# Designing a nanobody against a YokE-like PH domain

The target is a YokE-like PH domain-containing protein from Poribacteria bacterium.

Target sequence: MAEFEYFPEHIRKTVLEHITPDEKIEMCFIAGSSISFSKDFVIITSKRVMVVDERTMGYLGKLYVNIKENVLIEDIESIKIYKSPINRLFRQASIGLKVDRYEYLINNGSAGEINKAVKLINEIRQKLVKN

Starting nanobody, numbered sequentially along the chain: EVQLVESGGGLVQPGGSLRLSCAASGGTISNSVVGWFRQAPGKEREFVAAISSADGSTAYADSVKGRFTISADNSKNTAYLQMNSLKPEDTAVYYCAKMRNRFSADWGQGTLVTVSS

The predicted pose of the binder on its target:
Amino acid sequence: MAEFEYFPEHIRKTVLEHITPDEKIEMCFIAGSSISFSKDFVIITSKRVMVVDERTMGYLGKLYVNIKENVLIEDIESIKIYKSPINRLFRQASIGLKVDRYEYLINNGSAGEINKAVKLINEIRQKLVKN
Amino acid sequence: EVQLVESGGGLVQPGGSLRLSCAASGGTISNSVVGWFRQAPGKEREFVAAISSADGSTAYADSVKGRFTISADNSKNTAYLQMNSLKPEDTAVYYCAKMRNRFSADWGQGTLVTVSS
């Protein structure tokens, strides 16, 4: 929530380039696999859910920002929570966001982060429908 | 700062067994997740098994289920990996890790396991 300013600058820059000026960042957190130690930067705004990670490219290992998911909250039809045995061990969970025949994933957040994110997305969905 | 020392690796014939130990010092493994990972030559490090020393829950890679058993003894500050029915594809350097959070761990130096005729 107040943690976006602590994200790496290149992550923050990419997120801000992909949202509108009136869009408010409502929540963000770092997710990722506890067995691969990957990091996914999750950003929930007043309009969308973004999942962003850092990638290396080429033999020089240059770092760039990859947008894994960019999902408009108004398009979300349903939300599922997944808990694999590995998730349970590390007190993590994942979110599936259903849009048409496709499911967008937020993988491996802490259980607390995932619960808060689902509540927030549903609250925003309700606001967008009524407005 | 936790120091982890693996032991118990060696050469073993297919079908044999080994027991790896991961002794911790400079910190405790109590209320932690401790895991075993392995890396074969030319391959990426892969997850093998993990245990929560808090409640004893475990998880295993599909490739080792039914053959390997992870355990922990909090009084000895040590985690174990019992490896049965070993196959040549289990040949790797085995690393112990204590998870600090989901993005970092304290790692041991590794112990080599070779399974060959």

All structures and binding outcomes here are computed from modelled interfaces, not measured.

## 1. Positions 50 and 102

Q: What happens when the binder's Ala50 goes to Ile in CDR2, and Arg102 to Phe in CDR3?

A: The mutant is predicted to bind worse than the start, which remains the current lead. Ala50 only grazes the target's Leu89 and Phe90, while Arg102 hydrogen-bonds to the target's Ile30 backbone and forms a salt bridge with its Glu113. Phe can make neither side-chain bond, but the model places this mutant too uncertainly to show which edit matters.

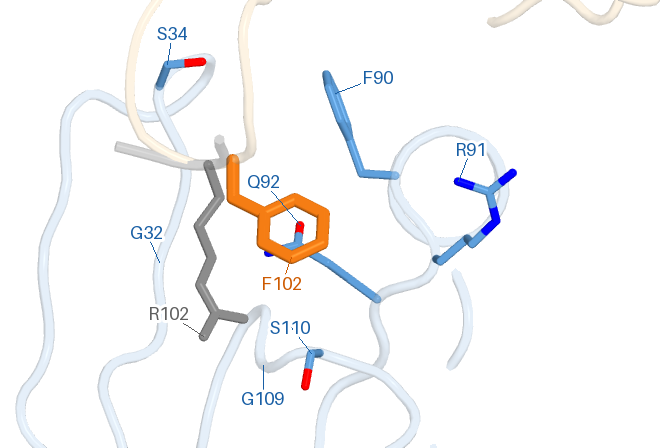
Arg102 to Phe near target Gly32, Ser34 and Gln92, with the old side chain gray, the new one orange and target residues blue. Here and below, any dashes link polar atoms that lie close in one sampled model; only those that persist from model to model count as bonds in the text.

## 2. Positions 33 and 102

Q: Suppose Arg102 to Phe comes with Val33 to Met, in CDR1?

A: This pair underperforms in silico and is dropped. Val33 rests against Phe90 on a target helix, where the longer, more flexible Met may fit less neatly. With no reliable pose, either edit could be responsible.

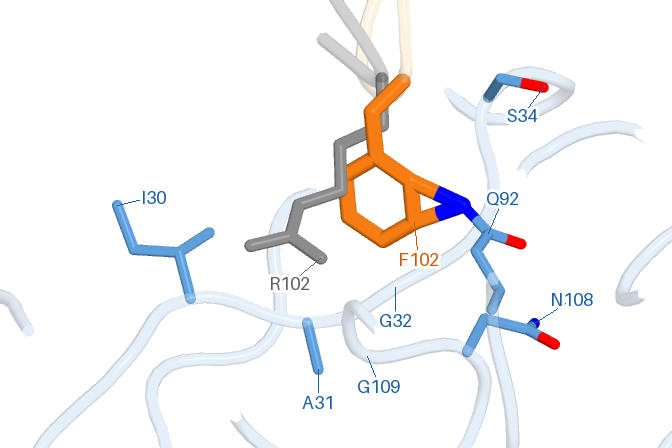
Arg102 to Phe beside target Ile30, Ala31, Gly32 and Ser34.

## 3. Positions 99 and 103

Q: How does CDR3 take Met99 to Tyr and Phe103 to Leu?

A: The mutant is predicted to bind far more tightly and becomes the current lead. Tyr99 keeps Met's packing on the target's Phe37 and Phe90, and also lies against the loop residue Ser34, hydrogen-bonding to its backbone. Leu103 trades contacts with target Ile30, Ala31 and Lys39 for Gly32. The binder's Arg102 gains a backbone hydrogen bond to Ser34 and packing on Gln92. A ring with a polar donor plausibly suits this mix of aromatics and backbone, though the edits are not separated.

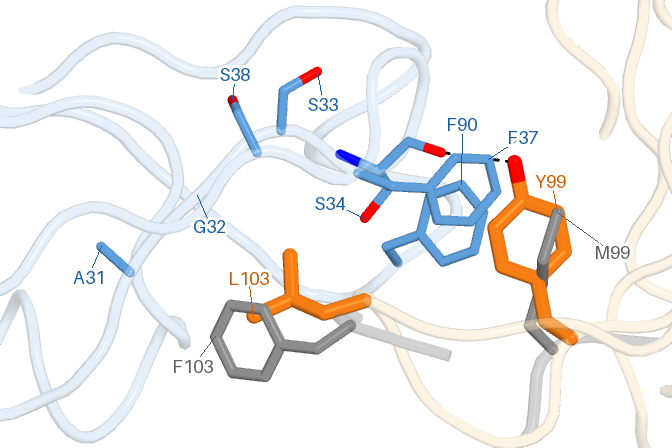
Met99 to Tyr and Phe103 to Leu among target Gly32, Ser34, Phe37 and Phe90.

## 4. Positions 33 and 102

Q: What about Val33 to Tyr with Arg102 to Asn?

A: By the model, this mutant is far less likely to bind than the current lead. It has no dependable pose. Tyr may be too bulky where Val33 meets the target's Leu89 and Phe90, and Asn lacks the charge and reach of Arg's salt bridge to target Glu113.

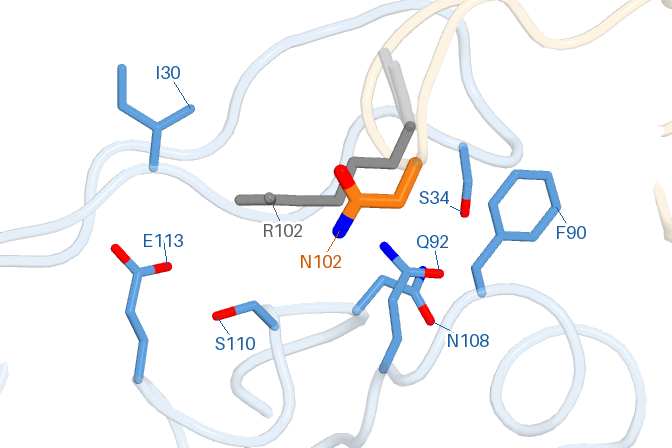
Arg102 to Asn near target Ile30, Gln92, Ser110 and Glu113.

## 5. Positions 52 and 99

Q: What follows from Ser52 to Asp, in CDR2, and Tyr99 to Ile?

A: Predicted binding is far weaker, so the current lead stays. Ile has neither the ring that lies against the target's Phe37 and Phe90 nor a donor for its Ser34 backbone. Asp puts a charge where Ser52 brushes the target's hydrophobic Leu89. Either could hurt, but the mutant's placement is uncertain.

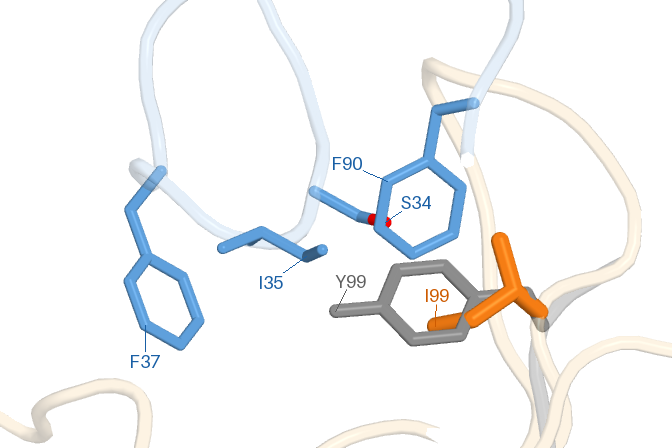
Tyr99 to Ile beside target Ser34, Phe37 and Phe90.

## 6. Positions 99 and 105

Q: What if the tyrosine moves along CDR3, through Tyr99 to Leu and Ala105 to Tyr?

A: The mutant underperforms the current lead by a wide margin in silico. Leu99 retains only the target's Phe90. Tyr105 keeps Ala's contact with target Phe37, adds Phe90 and takes over the bond to the Ser34 backbone, while the binder's Arg102 leaves Gln92. Similar contacts made from another position seem to be a poor substitute.

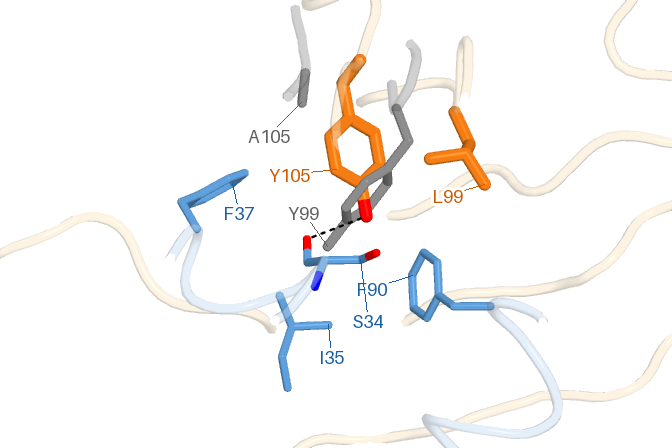
Tyr99 to Leu and Ala105 to Tyr around target Ser34, Phe37 and Phe90.

## 7. Positions 102, 103 and 104

Q: How does CDR3 fare with Arg102 to Met, Leu103 to Ser and Ser104 to Leu?

A: It is predicted to bind far worse, and the edits are discarded. Met gives up Arg's salt bridge, Ser offers less surface than Leu to the target's Gly32, and Leu104 adds bulk where Ser hardly reaches target Phe37. Without a trustworthy pose, these remain possible causes.

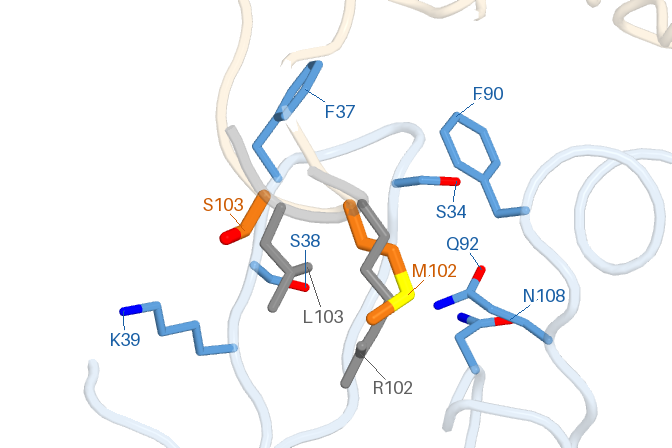
Arg102 to Met and Leu103 to Ser near target Ser34, Phe37, Lys39 and Gln92.

## 8. Positions 50 and 105

Q: What do two added rings do, Ala50 to Phe and Ala105 to Phe?

A: The mutant is predicted to bind more weakly than the current lead. Phe50 extends Ala's contact from the target's Leu89 to Phe90, and Phe105 reaches target Ser34 and Phe90 as well as Phe37. However, the binder's Tyr99 loses its hydrogen bond and its packing on Ser34 and Phe37. The new bulk appears to compete for Tyr99's space.

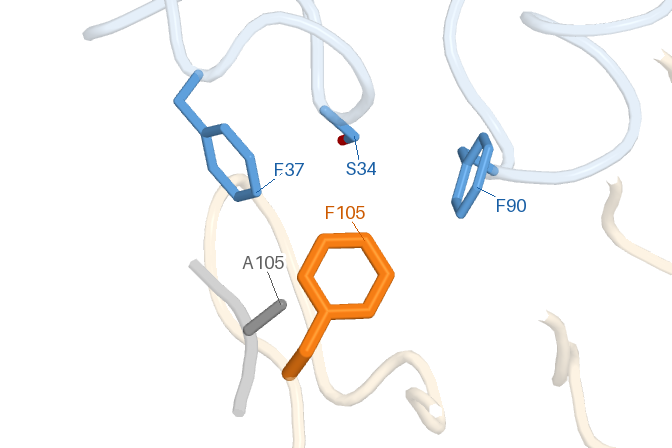
Ala105 to Phe against target Ser34, Phe37 and Phe90.

## 9. Positions 51, 99 and 105

Q: Consider Ile51 to Tyr in CDR2, Tyr99 to Asp and Ala105 to Arg. What results?

A: The model makes binding far less likely and settles on no clear pose, leaving the current lead in place. Ile51 has only a glancing contact with the target's Leu89. The other edits bring charges to the target's Phe37 and Phe90, where shedding their water would probably be costly.

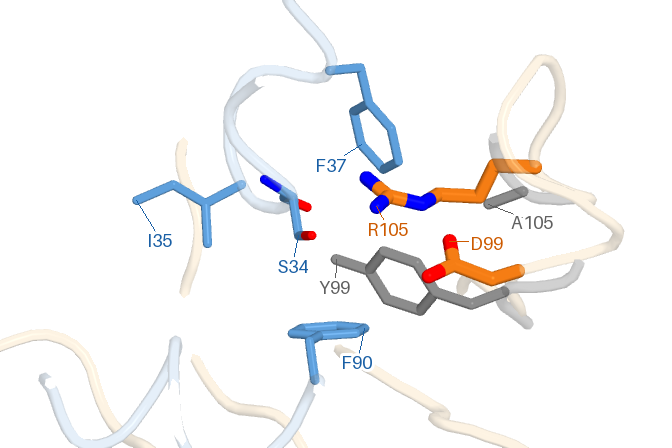
Tyr99 to Asp and Ala105 to Arg near target Ser34, Phe37 and Phe90, with the mutant laid onto the current lead's pose.

## 10. Positions 33, 99 and 102

Q: And Val33 to Tyr, Tyr99 to Arg and Arg102 to Tyr?

A: This mutant is predicted to bind far more weakly and is set aside. Its pose is unresolved. The swap removes the charge that pairs with the target's Glu113 and introduces one by its Phe37 and Phe90, while Tyr33 may crowd the target helix.

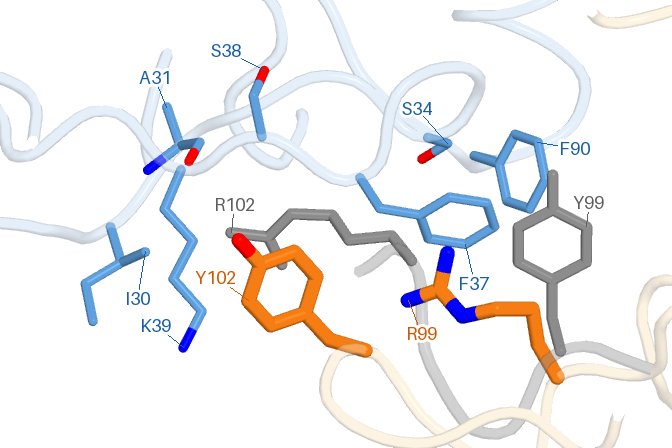
Tyr99 to Arg and Arg102 to Tyr near target Ile30, Ser34, Phe37 and Phe90, with the mutant laid onto the current lead's pose.

## 11. Positions 57, 103 and 104

Q: What comes of Ser57 to Asp in CDR2, Leu103 to Phe and Ser104 to Asn?

A: Predicted binding is about the same, and the current lead is kept. Phe103 holds the target's Gly32 and regains Ile30, Ala31 and Lys39, while the binder's Arg102 loses Gln92. Positions 57 and 104 still just skim target Leu89 and Phe37, respectively. Position 103 seems to accept either side chain, which hints that Tyr99 supplied the gain in mutant 3.

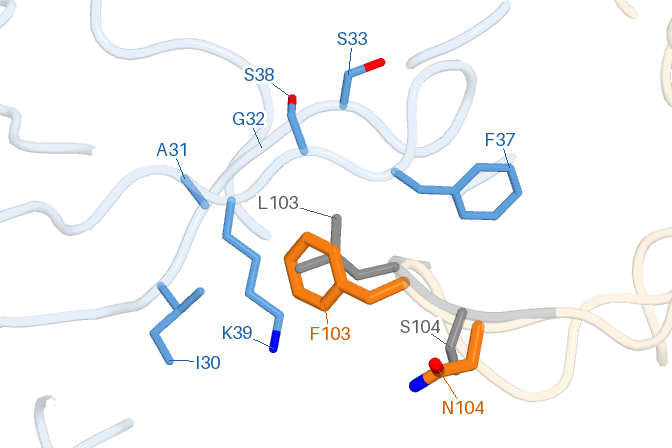
Leu103 to Phe and Ser104 to Asn beside target Ile30, Ala31, Gly32, Phe37 and Lys39.

## 12. Positions 33, 52 and 57

Q: How do Val33 to Thr, Ser52 to Arg and Ser57 to Asp play out?

A: The mutant performs on a par with the current lead in silico and is not adopted. Thr33, shaped like Val but more polar, keeps the target's Phe90 and loses Leu89. Arg52 and Asp57 engage Leu89 more than the serines do, Arg by hydrogen-bonding to its backbone and Asp by packing. Gains and losses may cancel.

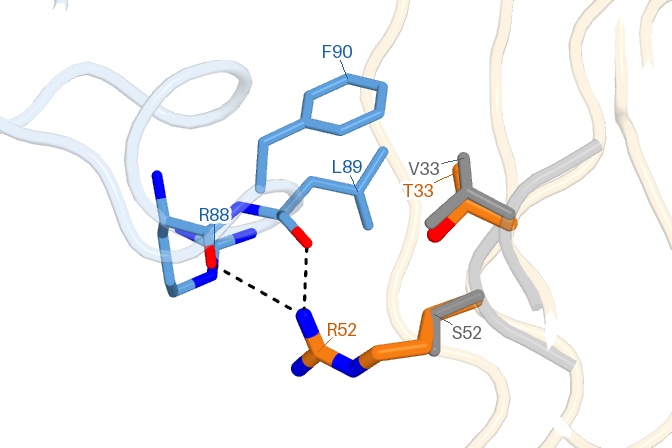
Val33 to Thr and Ser52 to Arg at target Arg88, Leu89 and Phe90.

## 13. Positions 57, 99 and 103

Q: What is the effect of Ser57 to Asn, Tyr99 to His and Leu103 to Phe?

A: The mutant is predicted to bind worse, so the current lead stands. His99 retains the bond to the target's Ser34 backbone and touches its Phe37 and Phe90, but stops packing on Ser34. The binder's framework Phe37 loses the target's Phe37, and Arg102 loses its bond to Ser34 and its contact with Gln92. Asn57 remains marginal, and Phe103, now on target Ile30, Ala31 and Lys39, is tolerated in mutant 11. The smaller ring at 99 is therefore the likeliest cause.

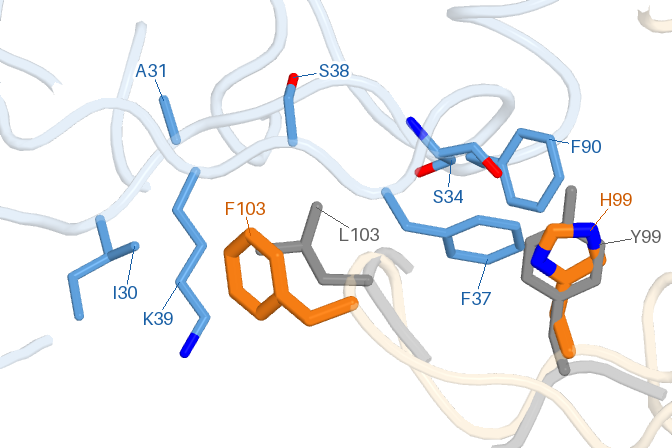
Tyr99 to His and Leu103 to Phe among target Ile30, Ser34, Phe37 and Phe90.

## 14. Positions 59 and 102

Q: What happens with Ala59 to Lys, in CDR2, and Arg102 to Gln?

A: The model finds this mutant far less likely to bind than the current lead and cannot place it reliably. Ala59 sits against Pro85 and Ile86 on the target helix, a nonpolar spot that may reject a long, charged chain. Gln also forfeits the salt bridge to target Glu113.

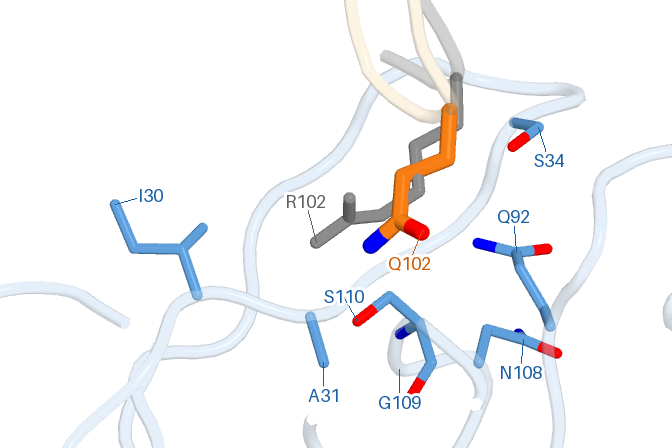
Arg102 to Gln near target Ile30, Ser34, Gln92 and Ser110.

## 15. Positions 33 and 102

Q: How does Val33 to Ile fare alongside Arg102 to Phe?

A: It outperforms the current lead in silico and takes its place. Ile33 covers the target's Leu89 and Phe90, as Val does, with slightly more bulk. Phe102 gives up the Ile30 hydrogen bond, Ser110 contact and Glu113 salt bridge, but lies on the target's strand residues Ala31 and Gly32, keeping Gln92 and the backbone bond to Ser34. Such small residues plausibly leave a flat bed for a ring. The salt bridge is thus dispensable here, and mutants 1 and 2 may reflect their other edits or the earlier CDR3.

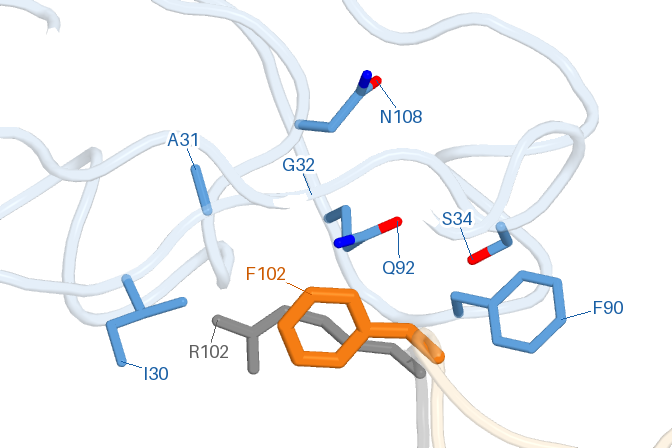
Arg102 to Phe over target Ala31, Gly32, Ser34 and Gln92.

## 16. Positions 33 and 105

Q: What about Ile33 to Met with Ala105 to Tyr?

A: Binding is predicted to be far worse, and the current lead is unchanged. No firm pose emerges. Met replaces a compact, branched contact with the target's Leu89 and Phe90. Tyr105, by target Phe37, may crowd the binder's Tyr99, as Phe105 seems to in mutant 8.

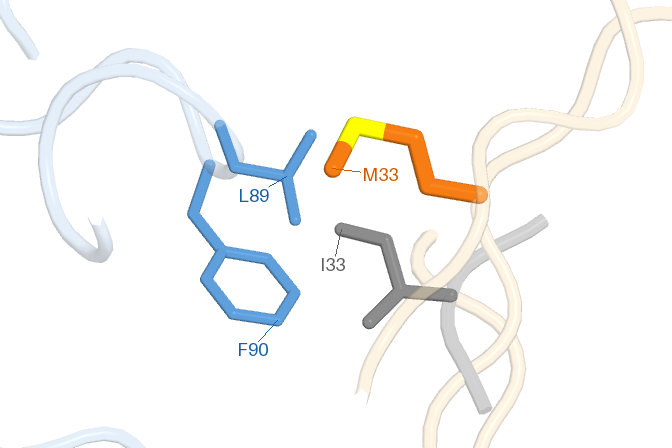
Ile33 to Met beside target Leu89 and Phe90.

## 17. Positions 57, 99 and 101

Q: What do Ser57 to Leu, Tyr99 to Trp and Asn101 to Asp do together?

A: The mutant is predicted to bind more tightly and becomes the current lead. Trp99 preserves the bond to the target's Ser34 backbone and the packing on Ser34, Phe37 and Phe90. Leu57 lightly brushes target Arg88 as well as Leu89, position 101 in CDR3 makes no lasting contact before or after, and the binder's Phe102 loses Gln92. Trp's broader ring may fill the site better, but the contacts do not clearly explain the gain.

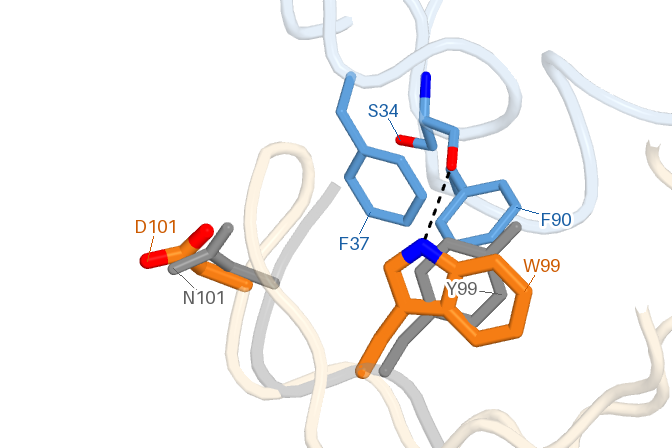
Tyr99 to Trp against target Ser34, Phe37 and Phe90.

## What this target wants

Mutant 17 is the best design overall, predicted to bind far better than the start, with a confidently modelled interface. It carries Ile33, Leu57, Trp99, Asp101, Phe102 and Leu103.

Final sequence: EVQLVESGGGLVQPGGSLRLSCAASGGTISNSIVGWFRQAPGKEREFVAAISSADGLTAYADSVKGRFTISADNSKNTAYLQMNSLKPEDTAVYYCAKWRDFLSADWGQGTLVTVSS

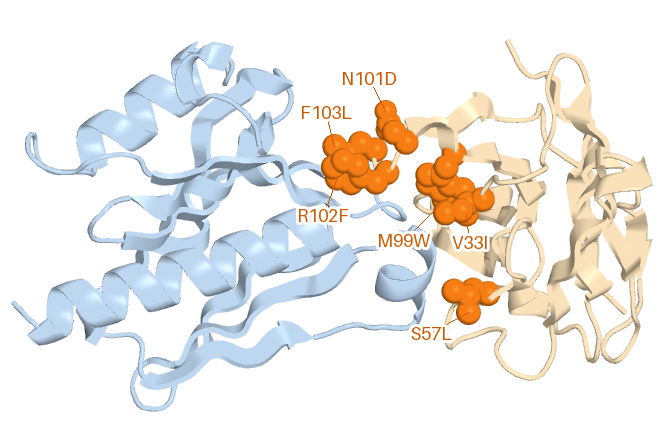
The final complex, with the target pale blue, the binder pale orange and side chains that differ from the start as orange spheres.

The predictions favor a largely hydrophobic interface with hydrogen bonds to the target's Ser34 backbone. At binder position 99, they favor a large ring with a donor, Trp or Tyr, meeting target Ser34, Phe37 and Phe90. Phe102 suits the target strand from Ile30 to Gly32, where Arg is a workable alternative, and 103 accepts Leu or Phe.

Against the target helix, the favored designs have a branched Ile or Val at 33, on Leu89 and Phe90, and Ala59 on Pro85 and Ile86. The binder's framework contributes throughout, though its edits are untested: Phe37 lies on target Ile35 and Phe37, Phe47 on Ile35 and Ile86, and Trp107 on Phe37. Position 57 appears permissive.

The predictions disfavor mutants with bulk at 50 or 105, Met or Tyr at 33, Lys at 59, or a smaller or charged residue at 99. Since every edit comes with others, these cautions are inferences. Above all, the model favors leaving room for the ring at 99, even over adding contacts around it.